Biochemist: How does a binder cover a patch where greasy side chains lie among histidines, tyrosines and charged groups? That is the problem posed by this Streptococcus ABC transporter ATP-binding protein.

The target, possibly one domain of it, is: MKTKEIMGILEEMKLGIFATVDEAGNPHARPIHITAANEDGIFFMTGSETHFYRQLIEDGRVALSALSEEEYLIQVIRIEGRARLASQELLDKVFSDNDYIQHVYKDEESQKTMRIFQIYEGDGFYHSLTQGHRYLFSIGGDNEGQARSL

The starting 93-residue minibinder is: HDDDDDDDDDDDAKFERLMRKLEALIQEVEEMLEEGDYDDVDNYSQIFFSFVYDYIKKHGLKDPEKLKRIKKAMDRFGDVAEEVKEAKKKAKQ

Folding the sequences together gives this model.
């Protein structure tokens, strides 16, 4: 299984639990919508006035856990890595491509606070609980985008 | 090609899974009011509407009863999310 295939699965999961640390080193976690996931990383949004935003800016370490349950397939993806702000160009594209965002950020004040982040490097683990398949993979590594079977 | 009857059953199961997710998200935002923890309301809103739009994109929404149920869920979520946002504003002053 290739890293890009695992990222496609993660994108289809739509939701992950993202853990971060505050300035005192205390952990925090919350569900986050996964806007996109590909070979370049995992892309997601949060408002600039949230604790999540502050923790991403001030520390940048992130752990992601995502689980998908389909009729005969249970999949888990875990990633530990670092996040950074993505470009304004990408934010503008996400806004234009995703009509649902207008339901979340209905006024100009809200839209000004929106920020997009990228997990740009890290190590990951894929596990199909129902099939028993296990793979290690990395984002932003020096490899060929190949996952390694366990 | 596949049988239309089989496709209908599969679509209904996917719809019911969507509705369970939407209801759980409504309950999470209701809990935010009870707990006084308002920070994540926009995160839940992103998730809620992304599930709705993804379902419509993949499966359409031709069934009037499914449309009615989704609209009702969207209205319920919107109302509770606005209550949380108002509570957040009051807590910041």
């Amino acid at each position: 299984m290739k890293t890009k295939e695992i990222m496609g699965i993660l994108e289809e999961m739509k939701l992950g639990i993202f853990a971060t640390v505050d300035e005192a080193g205390n952990p925090h976690a919350r569900p986050i919508h996964i806007t996109a996931a590909n070979e370049d990383g995992i892309f997601f949004m949060t408002g600039s006035e949230t604790h999540f935003y502050r923790q991403l800016i001030e520390d940048g370490r992130v752990a992601l856990s995502a689980l998908s349950e389909e009729e005969y397939l249970i999949q888990v993806i875990r990633i530990e890595g670092r996040a950074r702000l993505a470009s304004q160009e990408l934010l503008d594209k996400v806004f234009s491509d995703n009509d649902y965002i207008q339901h979340v950020y209905k006024d100009e004040e809200s839209q000004k606070t929106m920020r997009i982040f990228q997990i740009y490097e890290g190590d990951g683990f894929y596990h199909s609980l129902t099939q028993g398949h296990r793979y290690l993979f990395s984002i932003g590594g020096d490899n060929e985008g190949q996952a390694r079977s366990l | 090609h596949d049988d239309d009857d089989d496709d209908d059953d599969d679509d209904d199961a996917k719809f019911e899974r969507l509705m369970r997710k939407l209801e759980a998200l409504i309950q999470e935002v209701e809990e935010m009011l009870e707990e006084g923890d308002y920070d994540d309301v926009d995160n839940y809103s992103q998730i809620f509407f992304s599930f709705v739009y993804d379902y419509i994109k993949k499966h359409g929404l031709k069934d009037p009863e499914k449309l009615k149920r989704i609209k009702k869920a969207m209205d319920r979520f919107g109302d509770v999310a606005e209550e949380v946002k108002e509570a957040k504003k009051k807590a910041k002053q």

Structural biologist: It has to bury nonpolar surface without stranding polar groups, here mainly using its second helix. All the structures and binding outcomes we discuss are computed predictions, not measurements. Each step is compared with the template, the best design so far.

Biochemist: What do N43M, Q46K and F49M do in helix 2?

Structural biologist: Predicted binding is greatly reduced. In the template, binder Asn43 touches target Ile32, binder Gln46 hydrogen-bonds to target Tyr105, and binder Phe49 rests against target Tyr100 and His103. The variant cannot be placed reliably, and no single substitution can be blamed.

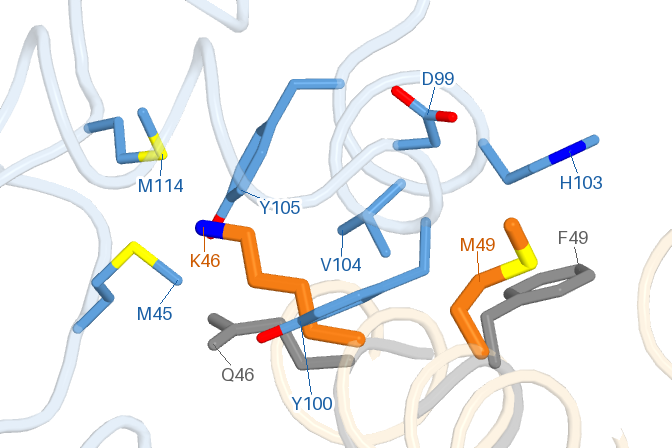
Q46K and F49M are overlaid on the earlier pose, with old side chains gray, new ones orange, and target residues, including Tyr100 and Tyr105, blue. In every panel, a dashed line is a polar contact in that particular model; the description keeps to bonds found in a majority of the models.

Biochemist: And S50A, in the same helix?

Structural biologist: The modelled interface improves, making this the template. Alanine gives up serine's hydrogen bond to target His33 but still nestles against that ring and target Tyr100. Perhaps the hydroxyl does not repay the cost of leaving water.

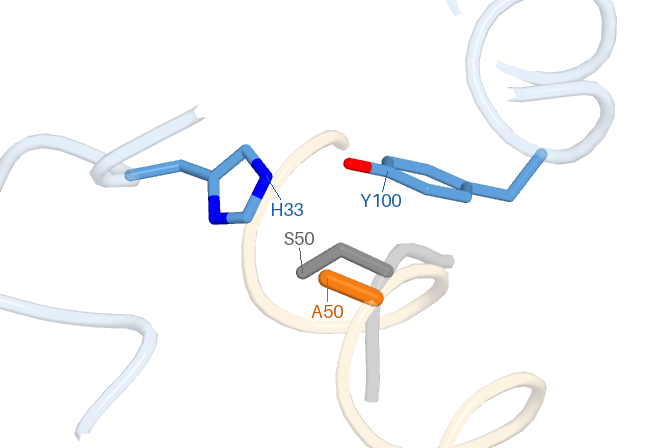
S50A is shown beside target His33 and Tyr100.

Biochemist: What about Q46E, A50P and K92A?

Structural biologist: The modelled interface deteriorates sharply, leaving no dependable pose. Proline lacks a backbone amide hydrogen and may distort helix 2 where alanine meets target His33 and Tyr100, though this step does not isolate it.

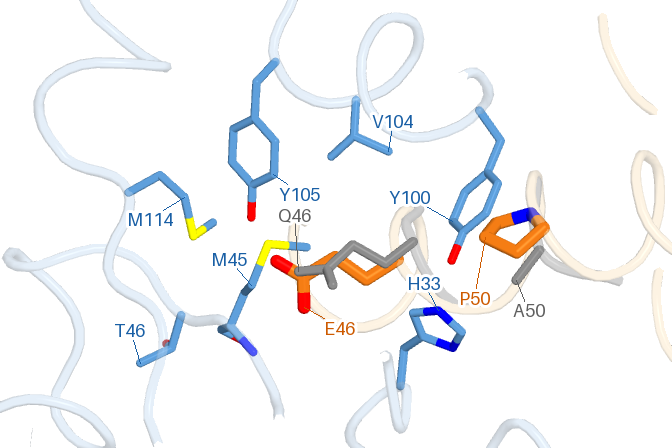
Q46E and A50P are overlaid on the earlier pose near target His33, Tyr100 and Tyr105.

Biochemist: How do D39E, Q46E and K89R fare?

Structural biologist: Predicted binding is improved, and all three enter the template. Binder Glu39 keeps aspartate's hydrogen bond to the backbone of target His51 and adds one to its side chain. Binder Glu46 retains the bond to target Tyr105 and gains one to target His33. Binder Asn43 trades contact with target Ile32 for a bond to the target's Pro31 backbone. Carboxylates are good acceptors for histidine and tyrosine, and binder Arg89 makes no lasting contact, so the glutamates are the likelier contributors.

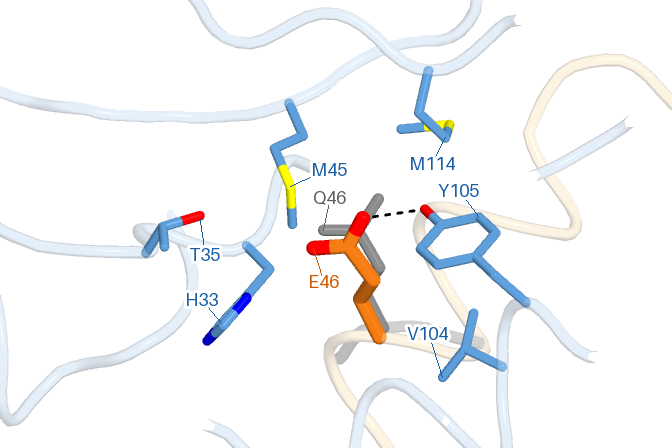
Q46E is shown with target His33, Val104 and Tyr105.

Biochemist: What happens with Y53H and R76K?

Structural biologist: Predicted binding is reduced. Binder Tyr53 lies against target Asp99, Tyr100 and His103, hydrogen-bonding to the last, while the smaller histidine reaches only Tyr100. That loss may be responsible, since binder position 76 has no stable contact either way.

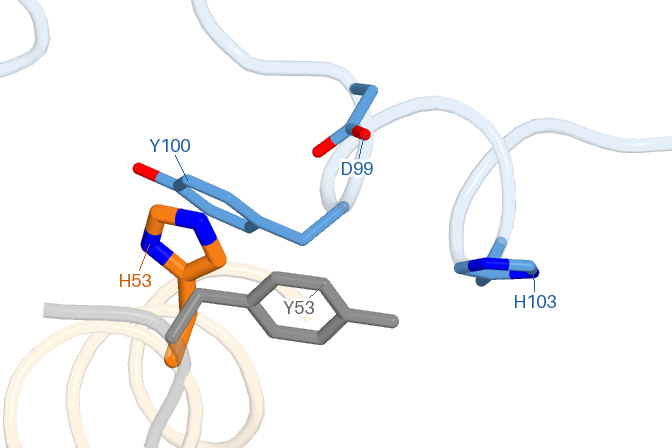
Y53H is shown with target Asp99, Tyr100 and His103.

Biochemist: And E46L with G78S?

Structural biologist: Predicted binding is essentially unchanged, so the template stays. Leucine loses the hydrogen bonds to target His33 and Tyr105 but extends its contacts to target Tyr100 and Ile101. Nonpolar burial may offset the polar loss.

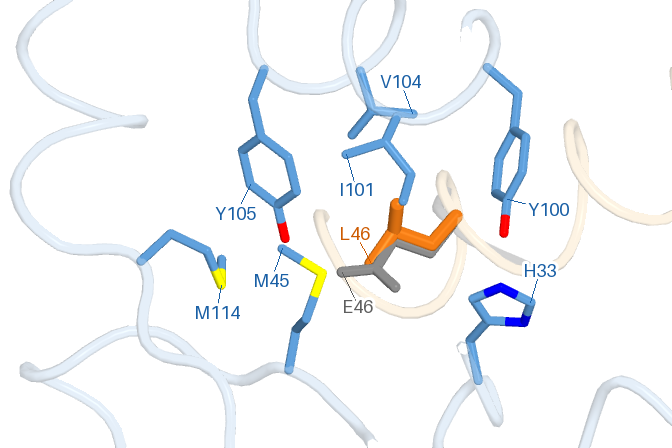
E46L is shown among target His33, Tyr100, Ile101 and Tyr105.

Biochemist: What does G78S do alone?

Structural biologist: The modelled interface is about as good as before, and the substitution is not kept at this step. Neither glycine nor serine at this helix 3 position engages the target consistently.

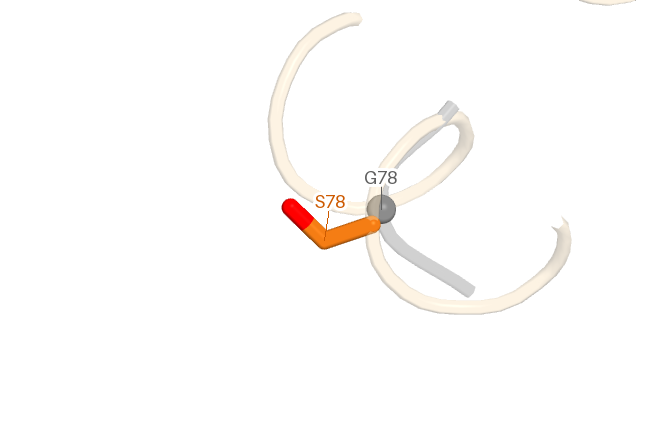
G78S is shown with no target residue near enough to draw.

Biochemist: How about F49K and Y53L?

Structural biologist: They reduce predicted binding severely. Binder Phe49 covers target Tyr100, His103 and Val104, whereas lysine only grazes target Tyr100 and Ser110. Binder Leu53 loses tyrosine's contact with target Asp99 and its bond to target His103, and binder positions 42, 43 and 45 lose contacts too. This ring-rich patch seems to suit aromatic partners.

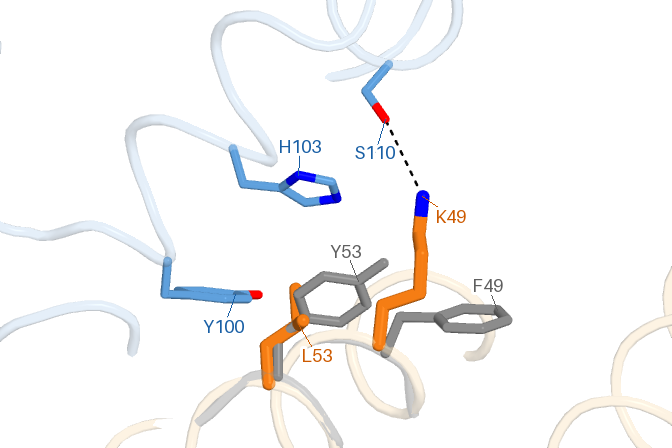
F49K and Y53L are shown near target Tyr100, His103 and Ser110, with the old binder overlaid on the new pose.

Biochemist: What follows from E46I and I47V?

Structural biologist: A large deterioration of the modelled interface. Binder Ile46 touches target Met45, Tyr105 and Met114 but cannot make glutamate's hydrogen bonds. Binder Val47, one carbon smaller than before, keeps target Leu15, Ile32 and His33 but loses Pro31. Because leucine is tolerated at binder position 46, I suspect isoleucine's branching or valine's smaller size more than the missing bonds.

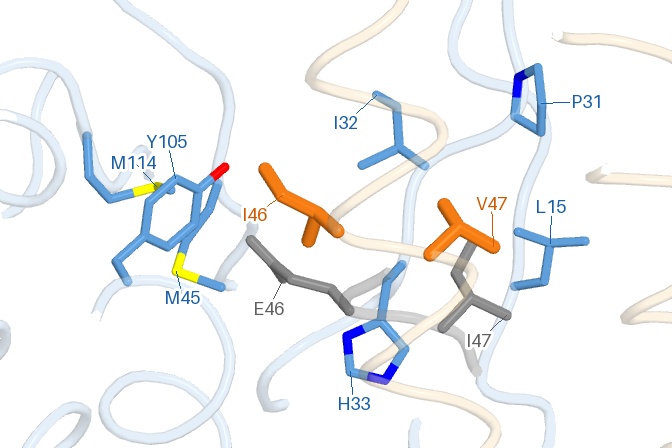
E46I and I47V are shown with target Leu15, Pro31, His33 and Tyr105.

Biochemist: And D42V?

Structural biologist: Predicted binding is reduced. Valine touches target Tyr105 as aspartate does, but two hydrogen bonds disappear: binder Glu46 to target His33, and binder Lys85 to the backbone of target Val104. The cost may therefore be indirect.

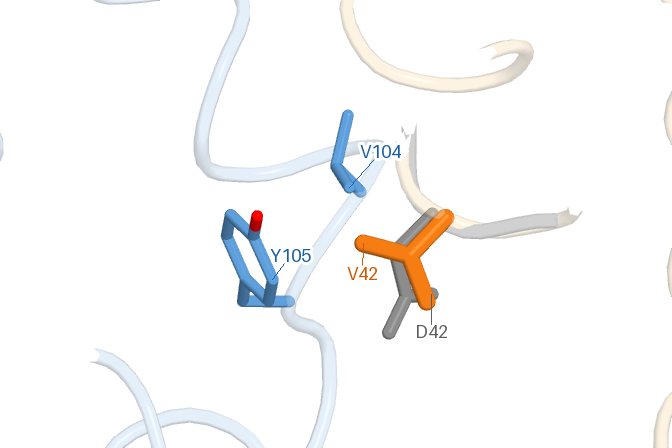
D42V is shown beside target Val104 and Tyr105.

Biochemist: What about N43L, E46Y and F49M?

Structural biologist: The modelled interface deteriorates greatly, and the binder's placement becomes uncertain. The step replaces side chains that bond to target Pro31, His33 and Tyr105, along with a ring lying against target Tyr100. Their effects cannot be separated.

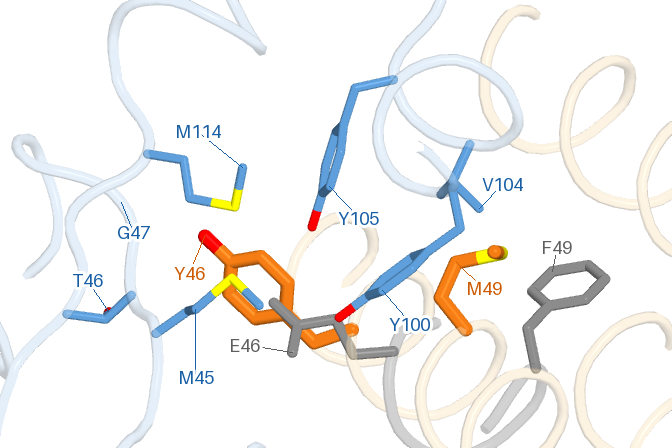
E46Y and F49M are shown with target Met45, Tyr100 and Tyr105.

Biochemist: How do I47Q, D54Q and K85I fare?

Structural biologist: Predicted binding is much reduced, again without a trustworthy pose. A polar amide replaces the isoleucine against target Leu15, Pro31, Ile32 and His33. The binder also gives up its salt-bridge partner for target Lys14 and its donor to the target's Val104 backbone. Any of these could matter.

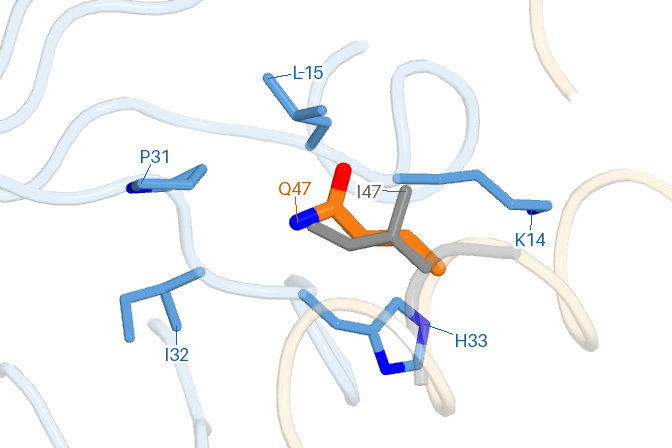
I47Q is overlaid on the earlier pose near target Leu15, Pro31, Ile32 and His33.

Biochemist: What does E39I do?

Structural biologist: On its own, it greatly reduces predicted binding. Glutamate sits against target Thr50 and His51 and bonds to the histidine's backbone and ring, while isoleucine merely brushes His51. This spot appears to need a hydrogen-bond acceptor.

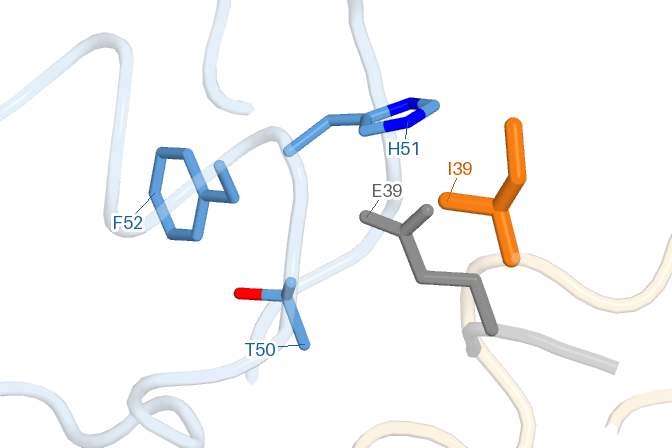
E39I is shown with target Thr50, His51 and Phe52.

Biochemist: And G78S with K88L?

Structural biologist: The modelled interface improves, and both join the template. Since G78S alone is neutral, the gain presumably involves K88L, separately or in combination. Neither helix 3 position makes a persistent target contact, so the contacts do not explain it.

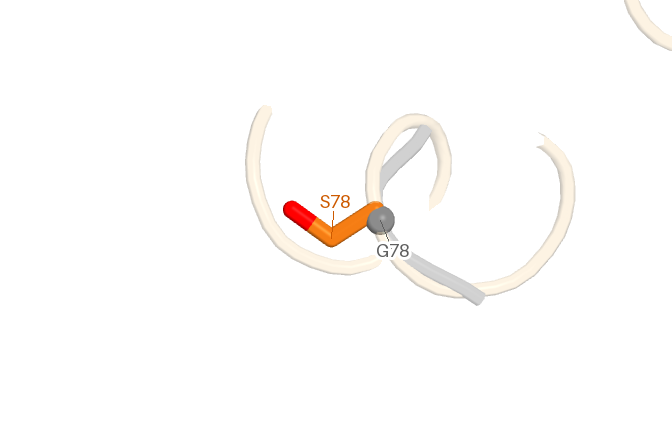
G78S is shown with no target residue within drawing range.

Biochemist: What happens with D10A, D42L and Y53H?

Structural biologist: Predicted binding is reduced, although binder Ala10, in helix 1, removes a like charge near target Glu71. Binder Leu42 still meets target Tyr105, and binder His53 meets target Tyr100, tyrosine's only partner in this template. Losing binder Asp42 would fit the D42V result, but is not isolated here.

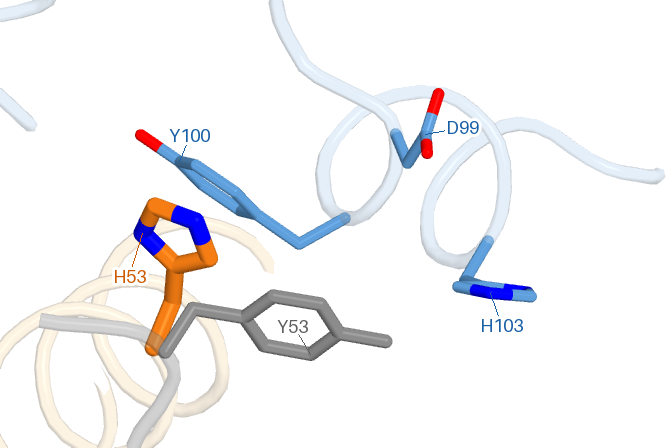
Y53H is shown near target Asp99, Tyr100 and His103.

Biochemist: And Y53H with E86K and K90A?

Structural biologist: These leave predicted binding about unchanged, and the template stands. Histidine preserves the contact with target Tyr100, while the helix 3 substitutions make no regular contact. Y53H may cost less here because the template's tyrosine already lacks its bond to target His103.

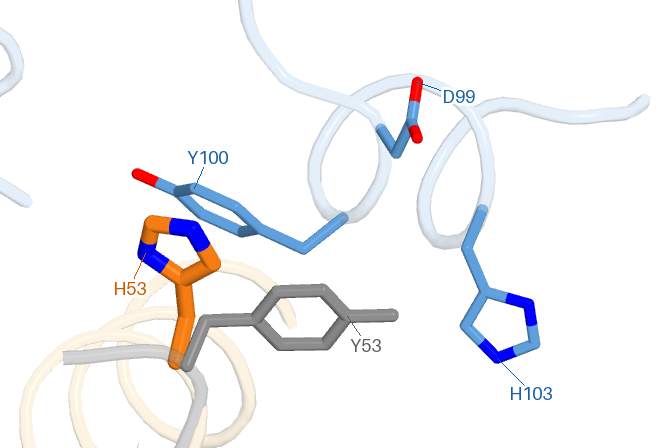
Y53H is shown alongside target Asp99, Tyr100 and His103.

Biochemist: What about E39V?

Structural biologist: The modelled interface deteriorates sharply. Valine only skims target Thr50 and loses the bonds to target His51. Like isoleucine, it offers no side-chain acceptor, which probably explains the result.

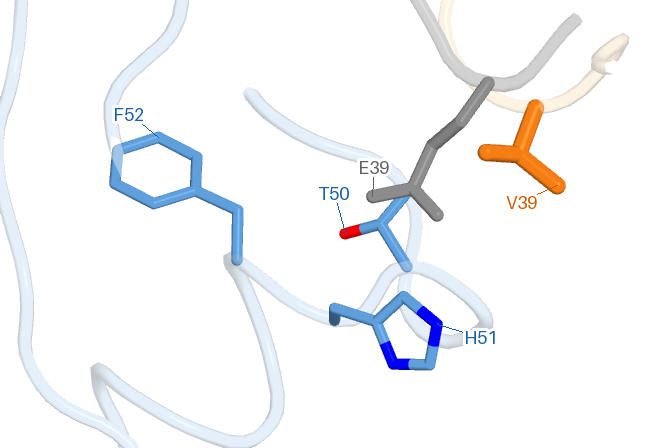
E39V is shown with target Thr50, His51 and Phe52.

Biochemist: How do E39L, E46H and K85I fare?

Structural biologist: Predicted binding is greatly reduced. Binder Leu39 touches target His51 without bonding, binder His46 bonds to target Tyr105 but no longer His33, and binder Ile85 loses the target's Val104 backbone. The salt bridge from binder Arg17 to target Glu70 also goes. The other nonpolar substitutions at binder position 39 suggest that E39L contributes.

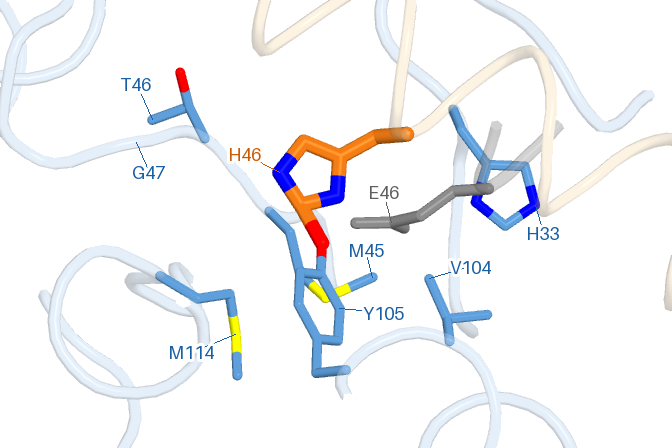
E46H is shown with target His33, Met45 and Tyr105.

Biochemist: Which design is best overall?

Structural biologist: The template carrying D39E, Q46E, S50A, G78S, K88L and K89R. Its predicted binding is greatly improved over the start, and its interface is modelled with confidence.

Its sequence is: HDDDDDDDDDDDAKFERLMRKLEALIQEVEEMLEEGDYEDVDNYSEIFFAFVYDYIKKHGLKDPEKLKRIKKAMDRFSDVAEEVKEALRKAKQ

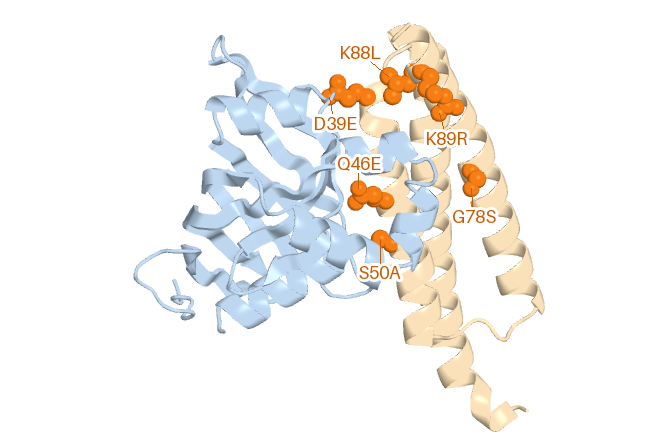
The final complex shows the target in pale blue, the binder in pale orange, and side chains differing from the start as orange spheres.

Biochemist: So what does this target want from a binder?

Structural biologist: The predictions favor a helix with hydrogen-bond acceptors beside a nonpolar face. The clearest preferences are binder Glu39 at target His51, binder Asp42 beside target Tyr105, and a small binder Ala50 against target His33 and Tyr100. Binder Glu46 bridges target His33 and Tyr105, though leucine is tolerated.

Less certainly, combined substitutions support binder Ile47 against target Leu15 and Pro31, and aromatic binder residues 49 and 53 against target Tyr100. The predictions disfavor aliphatic side chains at binder positions 39 and 42 and, more tentatively, proline at 50, lysine at 49, or a smaller or polar side chain at 47.